Interviewer: The surface this nanobody covers is a patch of beta strands and adjoining loops on a cadherin-like beta sandwich domain-containing protein from the Telluria group.

The target sequence is: MTIVNTHYFNVPVRVFELTTPTYKAYYDYPVVNSTYPKSVIVYELTEAPAGVTFGSVEVTPAGAPFVSSIAAGGRLIILADTDSQSTTEKTYQVAITLTTPTGSVRIDPQIINSPIRR

The starting nanobody is: QVQLVESGGGSVQAGGSLRLSCAASGNTRRLTAMGWFRQGPGKEREGVASIGIHSGRTYYTDSVKGRFTISQDNAKNTIYLQMNSLKPEDTAMYFCAGLAGGNSDRLNPILWDYWGRGTQVTVSS

Structure prediction before any mutation:
Amino acid sequence: MTIVNTHYFNVPVRVFELTTPTYKAYYDYPVVNSTYPKSVIVYELTEAPAGVTFGSVEVTPAGAPFVSSIAAGGRLIILADTDSQSTTEKTYQVAITLTTPTGSVRIDPQIINSPIRR
Amino acid sequence: QVQLVESGGGSVQAGGSLRLSCAASGNTRRLTAMGWFRQGPGKEREGVASIGIHSGRTYYTDSVKGRFTISQDNAKNTIYLQMNSLKPEDTAMYFCAGLAGGNSDRLNPILWDYWGRGTQVTVSS
């Protein structure tokens, strides 16, 4: 039986409304350094005003080796690294859009650094 | 608590150059970006340039693109603003700012967490 190691990162996200419709987000880990060939990064909305949830997520640049989903009624983003045999270091930006009572709000991206994988 | 100390301001003739520095100290581990803002006489504070400390991504207001360059030295927790081809319209108090999270506008002053005391830049015609 072959056991495959999957590494898990939890990134708590806290969101505050400054003035409508301006939001401030805090990532407990603004940067994740993913040193493992297969990782799952979970963004958890641990504090937010009423009616604010994760609305969408996009990883850039295009073709990034990640599959994403939104779960738990918009309280979680699950981002799975599908692994690559990359010989170069890469930096990915995780762009999160919030759903709010007054519409969608894009916040500054969280960063994933992916060193050379084995 | 983060402390930000600007230096490098002064007076220069139009067309000249200045280089601003901002050193960050204190609890800098949570900083995600640093940037430069300015406030001219009778005007509101406006964003000039910012840089993501980890990503290196830069943002510039339109009026300074091609003339100003933001850069960083992470070993010294320091950012710089190289200002070339200065115009009298660039005259302002220049402030260093630090950001401890994400926000919806990288050049909107209301969203930034830490501020320096400012350094004056004066460009004479």
């Amino acid at each position: 039986m072959t056991i495959v190691n999957t590494h898990y990162f939890n990134v708590p996200v806290r969101v505050f409304e400054l003035t409508t419709p301006t939001y401030k987000a805090y990532y407990d880990y603004p940067v994740v350094n993913s040193t493992y060939p297969k990782s799952v990064i979970v963004y958890e909305l641990t504090e937010a005003p009423a009616g604010v949830t994760f609305g969408s997520v996009e990883v850039t640049p295009a073709g990034a080796p990640f599959v994403s989903s939104i779960a738990a009624g918009g309280r979680l983003i699950i981002l799975a690294d599908t692994d690559s045999q990359s010989t170069t270091e890469k930096t990915y930006q995780v762009a999160i859009t919030l759903t709010t009572p007054t519409g969608s709000v894009r916040i500054d991206p969280q960063i994933i650094n992916s060193p050379i994988r084995r | 608590q983060v402390q930000l100390v600007e230096s490098g301001g002064g007076s220069v003739q139009a067309g000249g150059s200045l280089r601003l520095s901002c050193a960050a100290s204190g609890n800098t581990r949570r900083l995600t970006a640093m940037g430069w803002f300015r406030q001219g006489p009778g005007k509101e504070r406006e964003g000039v340039a910012s840089i993501g400390i980890h990503s290196g991504r830069t943002y510039y207001t339109d009026s300074v693109k091609g003339r100003f360059t933001i850069s960083q030295d992470n070993a010294k927790n320091t950012i710089y603003l190289q200002m070339n081809s200065l115009k009298p319209e660039d005259t302002a108090m220049y402030f260093c700012a630090g950001l401890a999270g994400g926000n919806s506008d990288r050049l909107n002053p209301i969203l930034w967490d830490y501020w320096g005391r400012g350094t004056q830049v004066t460009v004479s015609s």

How do they meet, numbering each chain sequentially?

Designer: All structures and binding outcomes here are a computer model's predictions about the interface, not measurements. In CDR3, G102 and N103 form backbone hydrogen bonds with target A25 and D108, L111 rests on target L18 and T22, and binder R106 and D113 form salt bridges with target D108 and K24. T32 in CDR1 and H54 in CDR2 cover target P30 and V31.

Interviewer: The first trial is R57D+G102D. What happens?

Designer: The pair is expected to enhance affinity greatly, and it becomes the working design. In CDR2, D57 removes a positive charge near target R106. D102 keeps the backbone bond to target A25, lies against Y27 and I107, and hydrogen bonds to Y27 and the D108 backbone. Binder S104 gains a backbone pairing with target R106, while binder R106 loses its salt bridge. Less repulsion and better packing could both help, but neither replacement is isolated.

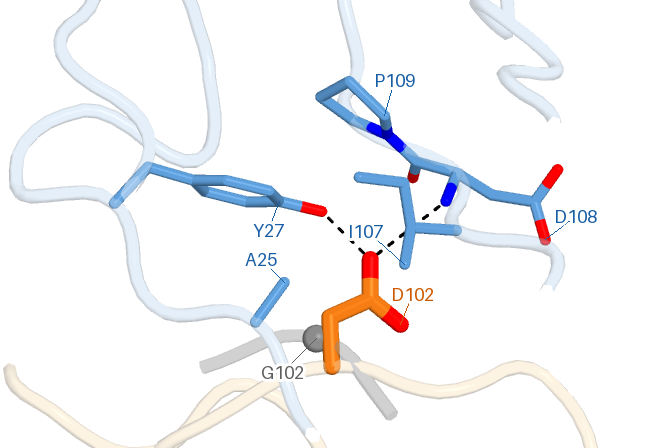
G102D beside target A25, Y27, I107 and D108, with the old side chain gray, the new one orange and target residues blue. These views use one predicted model apiece and draw its polar contacts as dashes; a bond that most other predictions lack is treated as absent in the text.

Interviewer: What about G101F+S104W, both in CDR3?

Designer: That variant is predicted to bind far more weakly. G101 only grazes target K24, A25 and Y26, and S104 hydrogen bonds to the backbone of target R106. The variant has no reliable pose, so I can only infer that large rings crowd these strands.

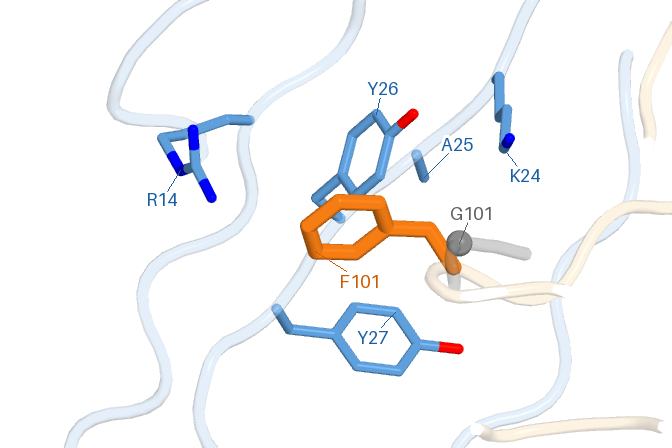
G101F laid onto the earlier pose, near target K24, A25, Y26 and Y27.

Interviewer: And H54N+I110V?

Designer: Predicted affinity hardly moves, so the working design stays. H54 sits against target P30 and V31, whereas the smaller N54 just brushes V31 and Q110. In CDR3, V110 trades isoleucine's contact with target T19 for one with L18, perhaps an even exchange.

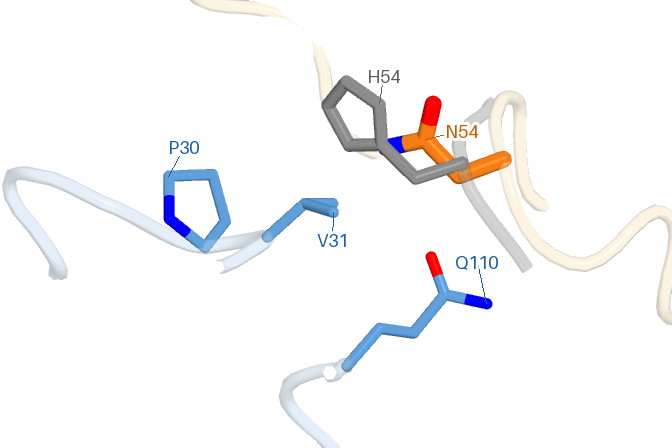
H54N with target P30, V31 and Q110.

Interviewer: How does L99Y+D102G fare?

Designer: It is computed to be about neutral and is not kept. Glycine retains the backbone bond to target A25 but gives up aspartate's other contacts. Nearby in CDR3, L99 scarcely reaches target K24, while Y99 leans on target D108 and hydrogen bonds to it. The gain may offset the loss.

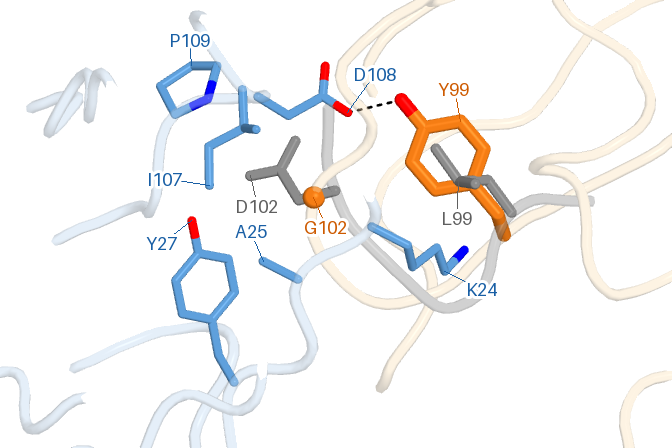
L99Y+D102G among target K24, A25, Y27, I107 and D108.

Interviewer: What does I110P+D113N do?

Designer: It is expected to reduce affinity sharply, leaving no dependable placement. In the working design, I110 contacts target T19 and D113 pairs with target K24. Proline restricts the backbone and asparagine removes the negative charge, so either could be responsible.

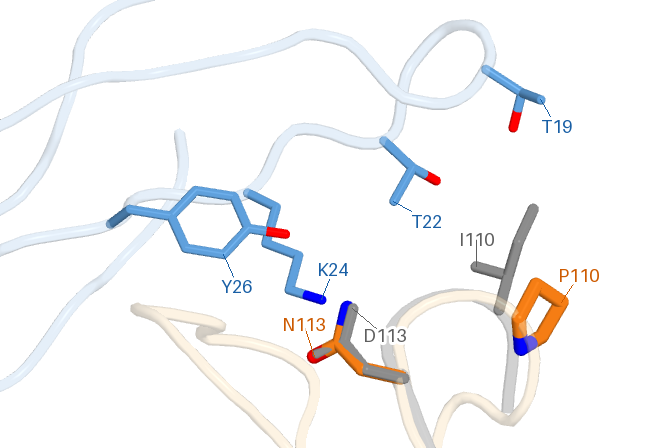
I110P+D113N overlaid on the earlier pose, with target T19, T22, K24 and Y26.

Interviewer: And S104T alone?

Designer: It is computed to be strongly unfavorable. Serine lies against target R106 and bonds to its backbone, but with threonine the binder cannot be placed confidently. The hydroxyl survives, so the added methyl may be awkward in this particular design.

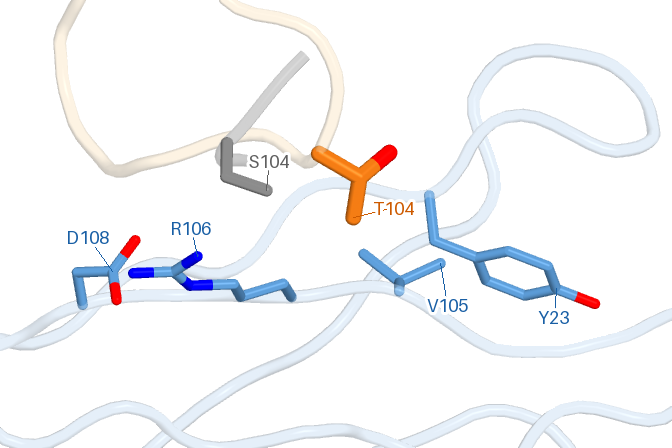
S104T laid onto the earlier pose, near target Y23, V105, R106 and D108.

Interviewer: What comes of H54Y?

Designer: Binding is predicted to stay much the same, and histidine remains. Tyrosine loses the contact with target P30 but preserves the one with V31 and the backbone bond to Q110. The bigger ring appears to add little.

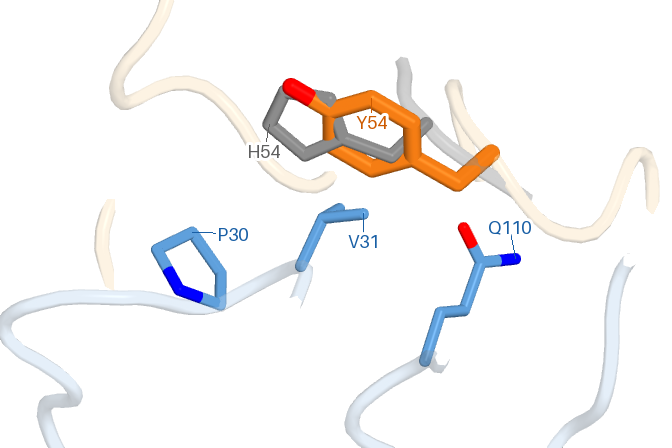
H54Y with target P30, V31 and Q110.

Interviewer: How about T32I+D57R+S104T?

Designer: This is expected to be a much weaker binder. I32 settles onto target P30, and R57 only skims target D108. T104 rests on target V105 without serine's bonds to target R106, and the binder also loses hydrogen bonds to target Y23 and Q110. Disturbed strand pairing is a plausible cause, though the three effects cannot be separated.

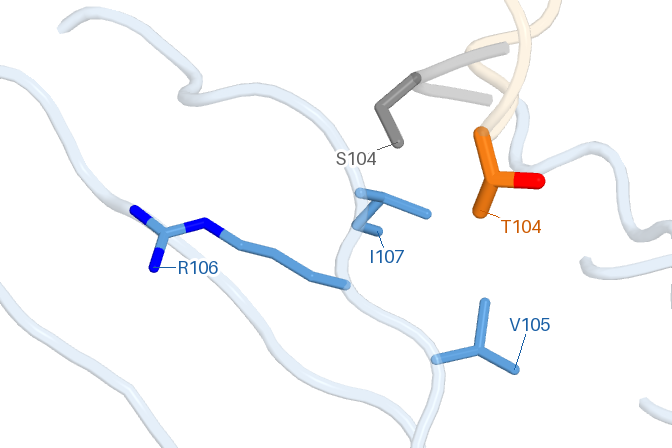
S104T with target V105, R106 and I107, the old binder laid onto the new pose.

Interviewer: And T32I by itself?

Designer: It is predicted to bind more tightly, and I32 joins the working design. Threonine makes only glancing contact with target P30, while isoleucine sits against it. A larger nonpolar side chain probably suits the proline ring, even though binder R30 now lies near the similarly charged target R14.

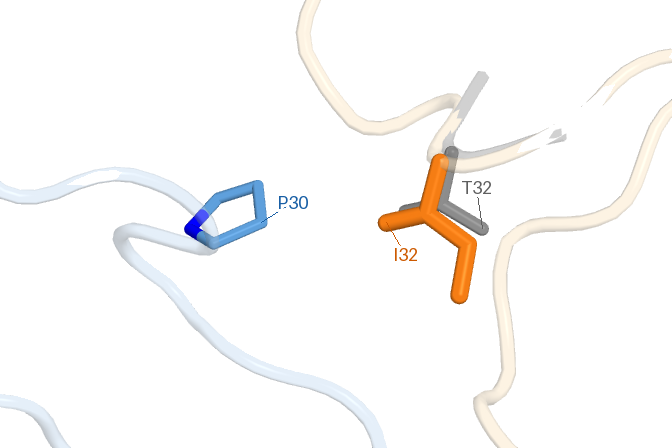
T32I beside target P30.

Interviewer: What happens with S55R+S104Y+D113T?

Designer: The combination is expected to reduce affinity greatly, and its pose is uncertain. Beforehand, S55 in CDR2 has a backbone hydrogen bond to target Q110, S104 pairs with target R106, and D113 engages target K24 and Y26. Added bulk or the lost acid could each disrupt that arrangement.

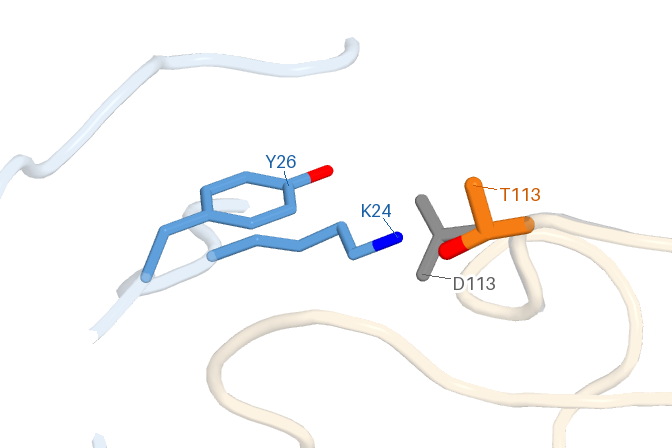
D113T superimposed on the earlier pose, with target K24 and Y26.

Interviewer: What about L111M?

Designer: The variant is predicted to bind more weakly, so leucine stays. L111 nestles against target T22 and K24, while methionine covers L18 and T22 and keeps the backbone bond to K24. Elsewhere, binder D102 loses target Y27 and approaches the negative D108. The longer, flexible side chain may shift CDR3 as a whole.

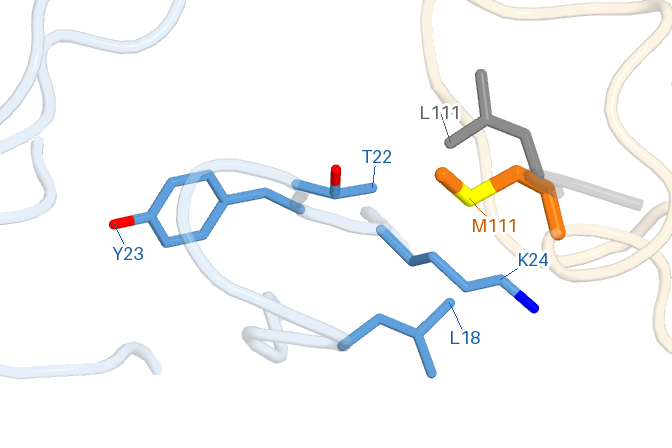
L111M among target L18, T22, Y23 and K24.

Interviewer: And H54N alone?

Designer: Expected affinity is essentially unchanged, and the replacement is not adopted. Both side chains rest on target V31, which seems undemanding about its partner.

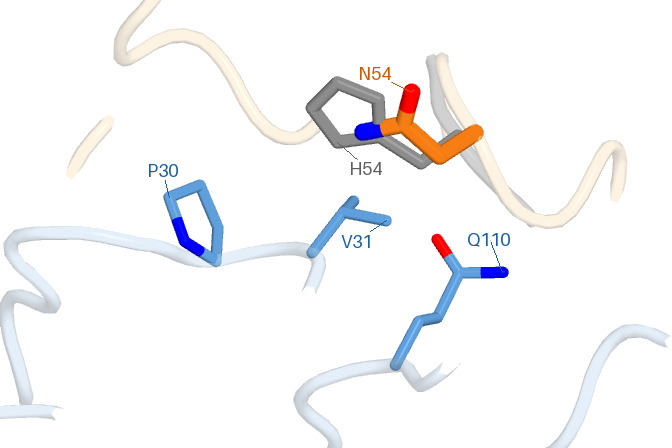
H54N near target P30, V31 and Q110.

Interviewer: How does D102R fare?

Designer: It is computed to be highly unfavorable, with no trustworthy pose. Aspartate fits against target A25, Y27 and I107 and hydrogen bonds to Y27. Arginine reverses the charge and is probably too long for a site that accommodates aspartate or glycine.

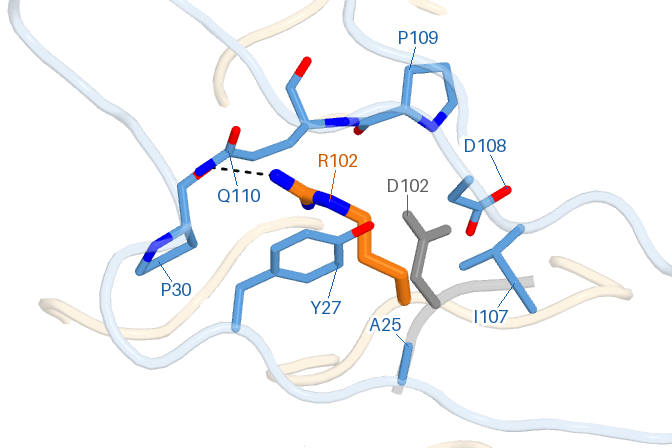
D102R with target A25, Y27, I107 and D108.

Interviewer: What does D113S do?

Designer: It is expected to make a far weaker binder, with no settled pose. Aspartate forms a salt bridge with target K24 and a hydrogen bond with Y26. Serine is shorter and uncharged. This single replacement suggests that losing the acid also hurts the variants carrying N113 and T113.

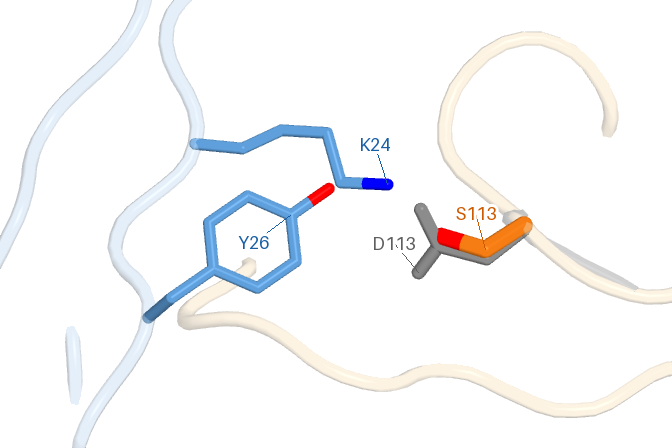
D113S laid onto the earlier pose, beside target K24 and Y26.

Interviewer: And H54N+D57R+S104T?

Designer: Together they are expected to enhance affinity, and all three enter the working design. N54 keeps the contact with target V31. D57 has no steady partner, whereas R57 forms a salt bridge with target D108, as does binder R106. Those charges may offset binder D102 lying near that same acid. T104 retains the backbone pairing with target R106 and extends its packing to I107 and D108.

Yet S104T is computed to be strongly unfavorable in both earlier settings, and this design differs from the T32I+D57R+S104T variant only by H54N, which looks neutral alone. The contacts don't explain that dependence, so no single replacement gets the credit.

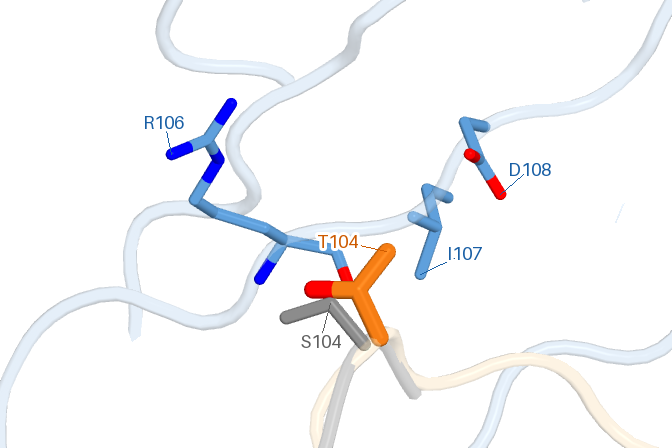
S104T with target R106, I107 and D108.

Interviewer: Which design is best overall?

Designer: The one carrying T32I+H54N+G102D+S104T, with position 57 back at its original arginine. It is predicted to bind far more tightly than the start, with a confidently modelled interface.

Its sequence is: QVQLVESGGGSVQAGGSLRLSCAASGNTRRLIAMGWFRQGPGKEREGVASIGINSGRTYYTDSVKGRFTISQDNAKNTIYLQMNSLKPEDTAMYFCAGLAGDNTDRLNPILWDYWGRGTQVTVSS

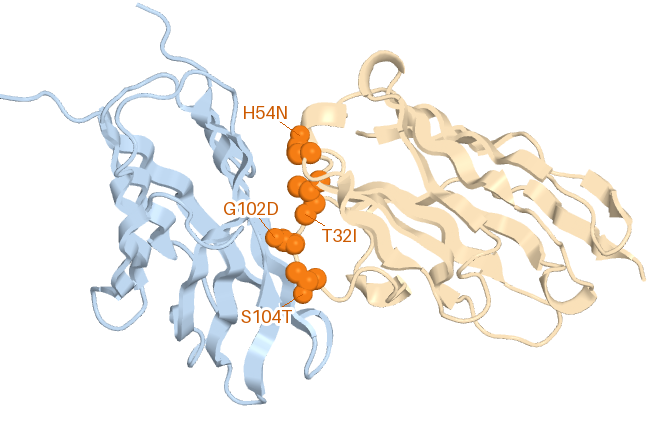
The whole final complex, with the target pale blue, the binder pale orange and side chains that differ from the start as orange spheres.

Interviewer: So what does this target want from a binder?

Designer: The predictions favor a CDR3 that pairs its backbone with target A25 and R106. They favor aspartate at binder position 113 for target K24 and Y26, and leucine over methionine at 111. Aspartate at 102 fits against target Y27 and I107, although glycine is tolerated alongside binder Y99. Position 104 suits a small hydroxyl side chain, with threonine favored only in the final combination.

Outside CDR3, they favor nonpolar I32 on target P30, while position 54 accepts histidine, asparagine or tyrosine. Arginine at 57 appears useful when it can reach target D108. The predictions argue against removing the acid at 113, placing arginine at 102 and, less certainly because other replacements accompany them, putting large rings at 101 or 104 or proline at 110.